# Side-chain swaps in a nanobody directed at RuvC

RuvC from Salmonella gallinarum is an endonuclease that resolves Holliday junctions during DNA recombination. The site considered here is one face of a helix, flanked by strands on one side and by loops and the end of another helix on the other.

Target sequence: MSIILGIDPGSRITGYGVIRQVGRQLTYLGSGCIRTKVDDLPSRLKLIYAGVTEIITQFQPDYFAIEQVFMAKNADSALKLGQARGVAIVAAVNQELPVFEYAARQVKQTVVGIGSAEKSQVQHMVRTLLKLPANPQADAADALAIAITHCHVSQNAMQMSESRLNLARGRLR

Starting nanobody (VHH) sequence: DVQLVESGGGLVQPGGSLRLSCAASGFTSSIVTMSWFRQAPGKEREFIGAIGVILGNAYYADSEKGRFTISRDNSKNTLYLQMNSLRPEDTAVYYCAAEPPRSPGRRNPIYYWGQGTLVTVSS

In silico complex, binder last:
């Protein structure tokens, strides 16, 4: 049994999603957004760090999953995204959480089955997979998708390891 | 140090309501979470619920049945516990607590504690 925190970083809105994994079973624990309504960047970064720290305190996750940086269309947006992402990672590292990174295409492929999936398709599949009564907020849904991706990647790796072990045991017997 | 002072406890009839307050002062900038606990006579201290200082998300122990509501006034650094439909088994000393961020390598939470306020629900 493990608890996974997914983070969709952004300088003004950072999404978070928390799920529990038991074998193949995924259970929704919580999701939402850290909204930075102050204008100066240092204060926004402080709020992101503090908000992620609060989420880790609340949910006590075992693993932290975050989306890899994608090239933004302008340098200013890319820098602010990188800064927001960095403070979220530091909040996790300060709590000694293992940090895992997933590409946006990988997340879409895992959750929807199409690497080029639209945001609305991701949002719909997150609701379906976690059996939610309504669509989560878009940034929260993206964060939940990142957490789901981690669960699937880690489960596939464990399943392959056990299959190799069982084969070896059969040959030895 | 953080200082926590609870108030609002007292005697109430079954089915009644009470609102507890907890005023925080001192070096509160390090606090991540504020919480309510209670301890009934002869029982261990029991977590009721908590609220995050930054995001304002309230959450409750699994055993909590939705009769209690936690809220916080950011401008006054004051935590509230609204208790409705009170029963004799809710009789306890109610404690306010505050939790700083964990230090690397430490897994157990560290709490600053208030003195407690007694709530008695008469049968």
């Amino acid at each position: 049994m493990s608890i996974i925190l997914g983070i969709d970083p952004g300088s003004r809105i950072t999404g978070y999603g928390v799920i529990r994994q038991v074998g193949r079973q995924l259970t929704y624990l919580g999701s939402g957004c850290i909204r930075t309504k102050v204008d100066d960047l240092p204060s926004r970064l402080k709020l992101i760090y503090a908000g992620v720290t609060e989420i880790i305190t609340q949910f006590q996750p075992d693993y932290f999953a975050i989306e890899q940086v994608f090239m933004a269309k302008n340098a200013d947006s890319a820098l602010k995204l990188g800064q927001a992402r960095g403070v979220a990672i530091v909040a996790a590292v300060n709590q000694e959480l293992p940090v895992f990174e997933y590409a946006a295409r990988q997340v879409k492929q895992t959750v929807v089955g199409i690497g080029s999936a639209e945001k609305s398709q991701v949002q719909h599949m997150v609701r379906t997979l976690l059996k939610l009564p309504a669509n989560p907020q878009a940034d929260a849904a993206d964060a939940l998708a990142i957490a789901i991706t981690h669960c699937h990647v880690s489960q596939n790796a464990m399943q392959m390891s056990e299959s190799r072990l069982n084969l070896a045991r059969g040959r030895l017997r | 140090d953080v200082q926590l002072v609870e108030s609002g406890g007292g005697l109430v009839q079954p089915g009644g309501s009470l609102r507890l307050s907890c005023a925080a002062s001192g070096f509160t900038s390090s606090i991540v979470t504020m919480s309510w606990f209670r301890q009934a006579p002869g029982k261990e201290r029991e977590f009721i619920g908590a609220i995050g200082v930054i995001l304002g998300n309230a959450y409750y122990a699994d055993s909590e049945k939705g009769r209690f509501t936690i809220s916080r006034d950011n401008s006054k650094n004051t935590l509230y516990l609204q208790m409705n439909s009170l029963r004799p088994e809710d009789t306890a000393v109610y404690y306010c607590a505050a939790e700083p961020p964990r230090s690397p390598g430490r897994r157990n939470p560290i709490y600053y504690w208030g003195q407690g306020t007694l709530v008695t629900v008469s049968s």

All structures and outcomes here are computed rather than measured, with each verdict resting on the assessment of a predicted interface. Numbering is sequential along each chain and follows no antibody scheme.

At the start, the binder's CDR2 backbone hydrogen-bonds to target Glu54, CDR1 rests on the same helix, and CDR3 reaches target Gln60, Gln95 and Glu96. Each mutant is made from, and ranked against, the best design so far, called the baseline. Every swap is in the binder.

## Val32Ile + Glu99Ile + Pro104Ala

In CDR1, Val32 rests on target Thr53 and Glu54. In CDR3, Glu99 grazes target Thr57, and Pro104 lies against target Glu96. This mutant is predicted to be a stronger binder than the start and becomes the baseline.

Ala104 forms a backbone hydrogen bond to target Gln95, while Ile99 remains peripheral. Ile32 keeps target Glu54, though both it and binder Pro101 give up packing on target Thr53. Replacing proline may free the backbone to bond, but no swap can be credited individually.

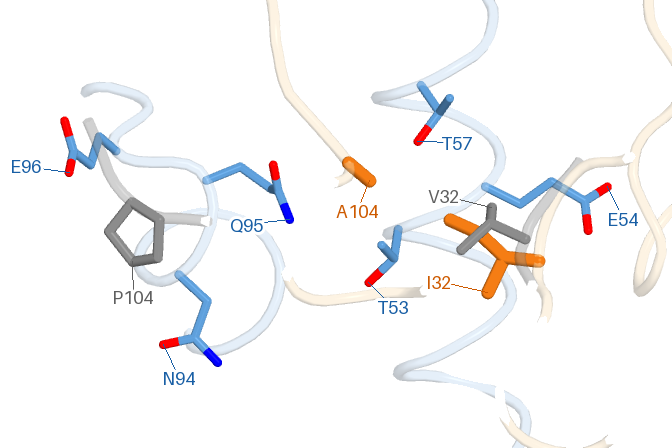
Val32Ile and Pro104Ala beside target Thr53, Glu54, Thr57 and Asn94 to Glu96, with old side chains gray, new ones orange and target residues blue. Each close-up shows one of several predicted models, with close polar atoms joined by dashes; some don't hold up in repeat predictions, and the text doesn't count them.

## Thr33Gln + Gly105Arg

Thr33 in CDR1 brushes target Thr57, and the backbone of Gly105 in CDR3 bonds to target Gln60. With these swaps, the modelled binder may well bind less avidly, so the baseline stands.

Gln33 remains marginal, and Arg105 loses the backbone bond and only skims target Gln95. Binder Arg106, however, gains packing on target Leu97, so the contacts offer no clear explanation.

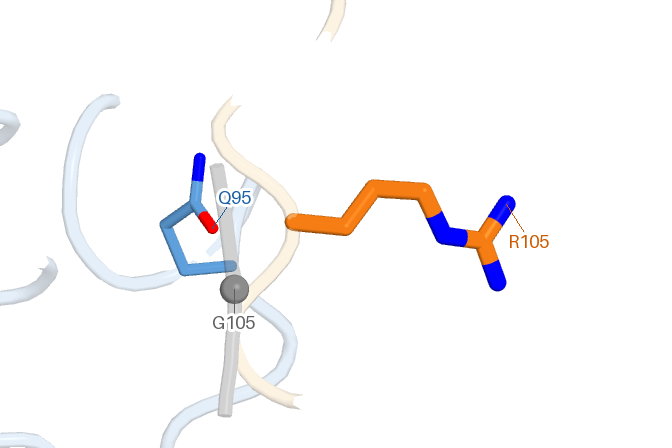
Gly105Arg beside target Gln95.

## Ile32Met + Ala104Glu

Ile32 leans on target Glu54, and Ala104 bonds through its backbone to target Gln95. The calculation suggests far poorer binding, and the pair is dropped.

Met32 spreads over target Thr53, Glu54 and Thr57, while Glu104 loses the bond and grazes target Asn94 and Glu96. The pose shifts, lifting binder Ile54 off target Ala50 and Gly51. The longer methionine may displace CDR2, or the new acid may be repelled by target Glu96.

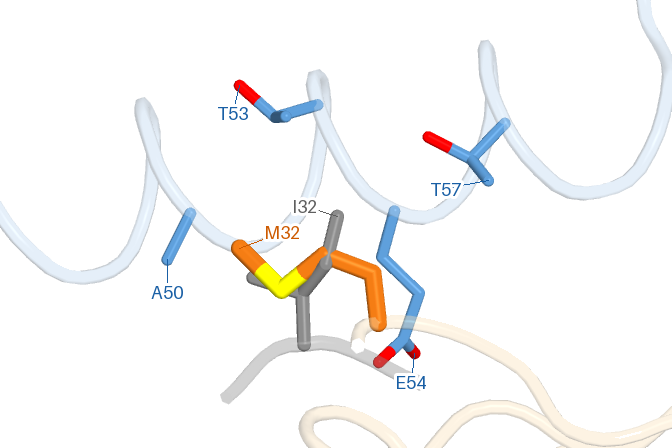
Ile32Met with target Ala50, Thr53, Glu54 and Thr57.

## Ala104Leu + Arg106Tyr

Ala104 holds its backbone bond to target Gln95, while Arg106, also in CDR3, just reaches target Gln60. The pair is expected to lower affinity and is not kept.

Leu104 trades the bond for packing on target Asn94, and Tyr106 makes only glancing contacts. New bonds from binder Arg102 and Arg107 to target Gln95 do not compensate. Like glutamate, leucine may be too large to let the backbone at 104 approach.

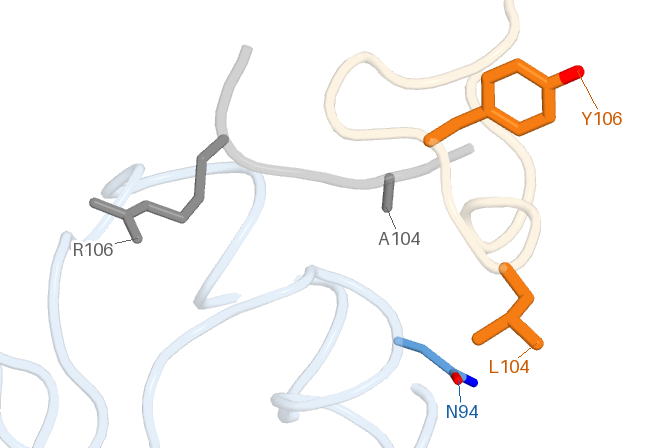
Ala104Leu and Arg106Tyr near target Asn94, with the old binder laid onto the new pose.

## Ile54Tyr + Leu55Ser

In CDR2, Ile54 covers target Ala50 and Gly51, and Leu55 nestles among target Tyr16, Ile34, Glu54 and Ile55. Carrying these swaps, the predicted complex appears far less stable than the baseline, which stays.

The binder adopts a different pose. Tyr54 bonds to target Lys46 and Ser55 to target Glu54, and the backbone bonds of both survive, but the leucine's packing is gone. Added polar contacts probably cannot repay the loss of buried hydrophobic surface.

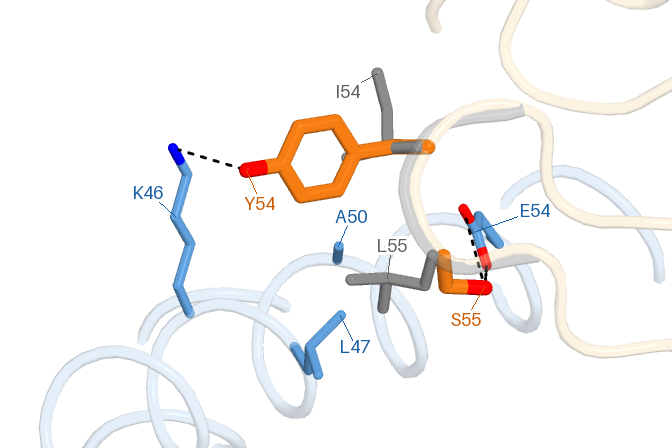
Ile54Tyr and Leu55Ser with target Lys46, Leu47, Ala50 and Glu54, the old binder superposed on the new pose.

## Leu55Lys + Ile99Tyr

Leu55 occupies the largely hydrophobic patch around target Ile34, whereas Ile99 scarcely meets target Thr57. For predicted binding, the pair is very harmful, and it is discarded.

No reliable pose emerges from which to read new contacts. Placing a charge on that patch is a plausible cause, though the bulk of Tyr99 may contribute.

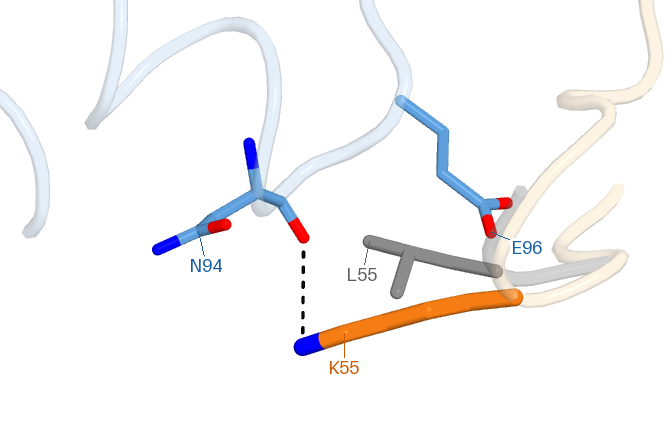
Leu55Lys with target Asn94 and Glu96, the old binder overlaid on the new pose.

## Ile32Tyr + Ile54Lys

Both isoleucines lie on the central helix, Ile32 against target Glu54 and Ile54 over target Ala50 and Gly51. This mutant is computed to be a far weaker binder than the baseline and is set aside.

Its placement on the target is uncertain. Alanine and glycine present a flat, nonpolar surface that probably suits lysine poorly, and a ring at binder position 32 may crowd the helix.

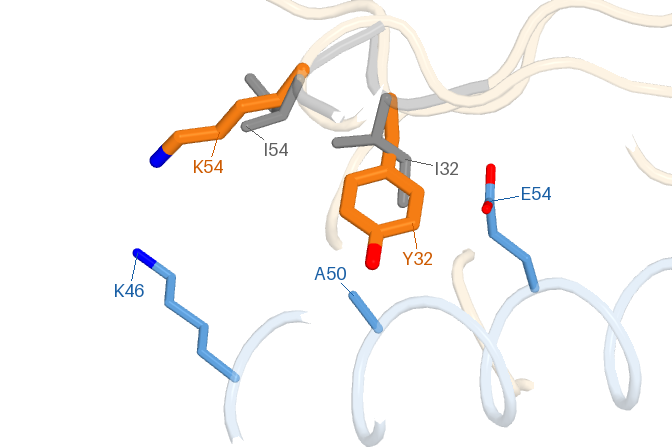
Ile32Tyr and Ile54Lys with target Lys46, Ala50 and Glu54, the old binder laid onto the new pose.

## Thr33Gln + Ala58Thr + Gly105Arg

Thr33 grazes target Thr57, Ala58 in CDR2 has no lasting partner, and the Gly105 backbone bonds to target Gln60. With these swaps, the modelled binder may well bind much as before, and the baseline is retained.

The new side chains touch only lightly, Thr58 at target Gln58. Binder Arg106 settles against target Gln95 and Leu97 and bonds to the backbone of target Glu96. Comparison with Thr33Gln + Gly105Arg suggests that Thr58 offsets a penalty, although its faint contact hardly explains how.

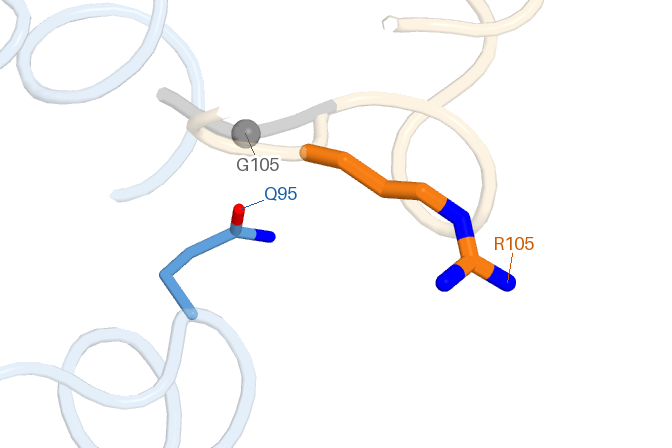
Gly105Arg near target Gln95.

## Thr33Gln + Pro101Val

Thr33 and the CDR3 residue Pro101 only skim the helix, at target Thr57 and Thr53 respectively. The calculation suggests better binding, and this mutant becomes the baseline.

Val101 now presses against target Tyr49, and binder Arg106 against target Leu97, while Gln33 stays marginal. A branched hydrophobe meeting an aromatic ring is a plausible gain, but the valine is not tested alone.

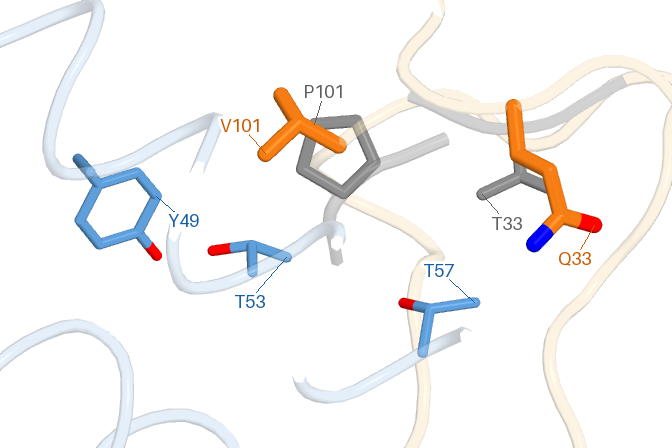
Thr33Gln and Pro101Val with target Tyr49, Thr53 and Thr57.

## Gly105Arg + Arg107Gly

In CDR3, Gly105 and Arg107 both bond through their backbones to target Gln60. The exchange is expected to raise affinity and is carried forward as the baseline.

Gly107 keeps its bond, and Arg105 merely brushes target Gln95. Between them, binder Arg106 leaves the backbone of target Pro61 for that of target Gln95 and Glu96. Since Arg105 accompanies no gain in earlier mutants, a flexible glycine at 107 may be what lets the loop settle favorably.

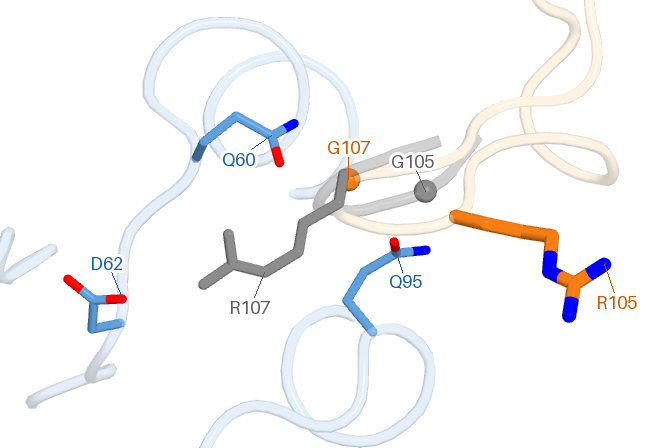
Gly105Arg and Arg107Gly with target Gln60, Asp62 and Gln95.

## Arg102Asn + Gly107Arg

Arg102 in CDR3 has no persistent contact in this baseline, and the Gly107 backbone bonds to target Gln60. Carrying these swaps, the predicted complex appears about as stable as the baseline, which remains in place.

Neither new residue engages the target steadily. Binder Arg106 exchanges its bonds to target Gln95 and Glu96 for bonds to target Gln60 and Pro61 and a salt bridge with target Asp62. One polar network seems largely to replace the other.

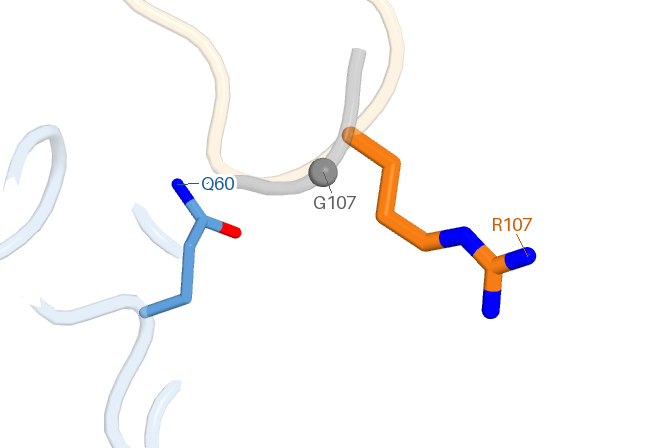
Gly107Arg beside target Gln60.

## Gly107Arg + Ile110Pro

Gly107 bonds to target Gln60, while Ile110, further along CDR3, has no regular target partner. For predicted binding, this pair is slightly harmful and is not adopted.

Arg107 forms a salt bridge with target Asp62. Binder Arg106 again moves its bonds from target Gln95 and Glu96 to Gln60 and Pro61, and binder Ile32 loses its packing on target Ala50. Proline may constrain the loop, though so small a difference is hard to assign.

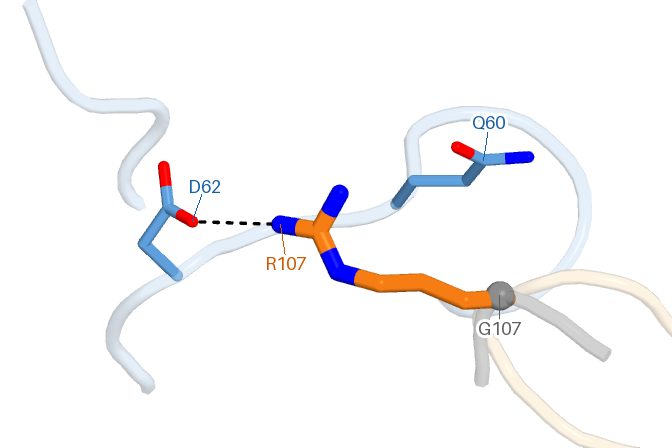
Gly107Arg with target Gln60 and Asp62.

## Ile54Arg + Arg106Gln

Ile54 now covers target Leu47, Ala50, Gly51 and Glu54. Arg106 lies along target Ile56 and Leu97 and bonds to target Gln95 and Glu96. The mutant is predicted to be a far weaker binder, so the baseline holds.

The model finds no dependable pose. Arginine at 54, like lysine, probably mismatches the nonpolar surface, and glutamine may be too short to reproduce the contacts at 106.

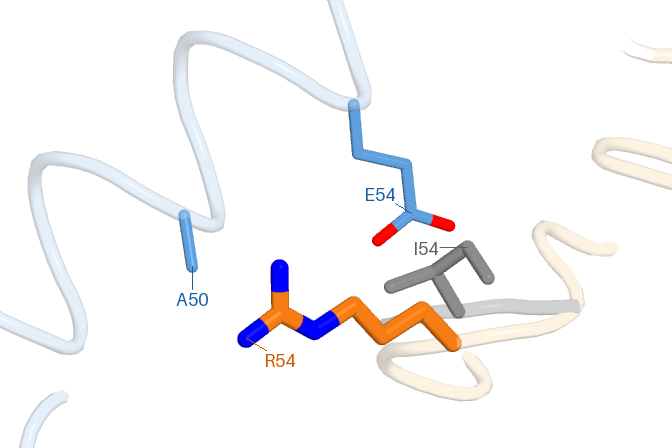
Ile54Arg with target Ala50 and Glu54, the old binder superposed on the new pose.

## Leu55His + Tyr59Ser

Leu55 sits among target Tyr16, Ile34, Glu54 and Ile55, and Tyr59 in CDR2 rests on target Gln58. With these swaps, the modelled binder may well bind far less avidly, and neither is kept.

Both new residues hydrogen-bond to target Gln58, and His55 also bonds to target Tyr16 but no longer packs against target Ile34. Binder Ile32 loses target Ala50 and Thr53, and binder Val101 loses target Tyr49. Again, hydrogen bonds seem a poor exchange for nonpolar packing.

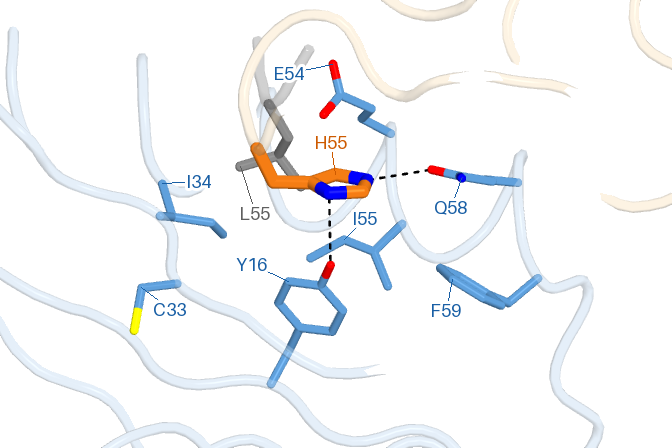
Leu55His among target Tyr16, Cys33, Ile34, Glu54, Ile55, Gln58 and Phe59.

## The resulting design

The best design overall is the baseline reached with Gly105Arg + Arg107Gly. It carries Val32Ile + Thr33Gln + Glu99Ile + Pro101Val + Pro104Ala + Gly105Arg + Arg107Gly, has a confidently modelled interface, and ranks far above the start in predicted binding.

Final sequence: DVQLVESGGGLVQPGGSLRLSCAASGFTSSIIQMSWFRQAPGKEREFIGAIGVILGNAYYADSEKGRFTISRDNSKNTLYLQMNSLRPEDTAVYYCAAIPVRSARRGNPIYYWGQGTLVTVSS

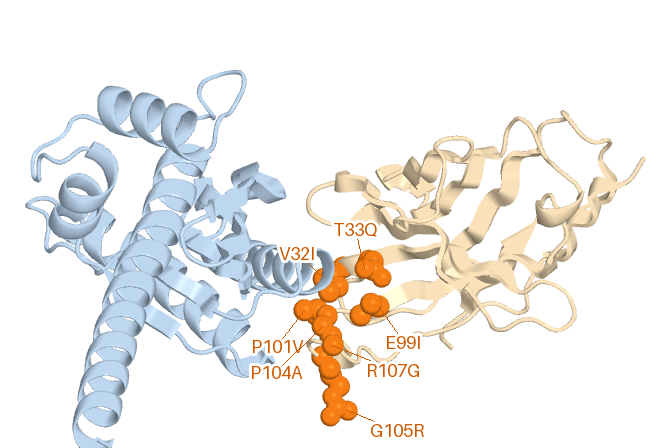
The whole final complex, with the target pale blue, the binder pale orange and side chains that differ from the start as orange spheres.

## What this site asks of a binder

The predictions favor a CDR2 whose backbone at 53 to 55 bonds to target Glu54 and whose side chains there are aliphatic, with Ile54 over target Ala50 and Gly51 and Leu55 against target Tyr16, Ile34 and Ile55. Alongside, binder Asn57 bonds to target Tyr16, and binder Tyr59 covers target Gln58. Branched hydrophobes at binder positions 32 and 101 extend the packing along the helix.

In CDR3, they favor a small residue at 104 whose backbone can reach target Gln95, and an arginine at 106 that lies on target Ile56 and Leu97 while bonding to nearby target backbone. Glycine at binder position 107 suits that arrangement, although arginine there can be tolerated.

The changes to avoid are charged or polar residues at binder positions 54 and 55, and side chains larger than isoleucine at 32 or alanine at 104. These preferences are inferred from combined swaps, but every mutant that disturbs the hydrophobic pair in CDR2 is predicted to bind far more weakly, even when it gains hydrogen bonds.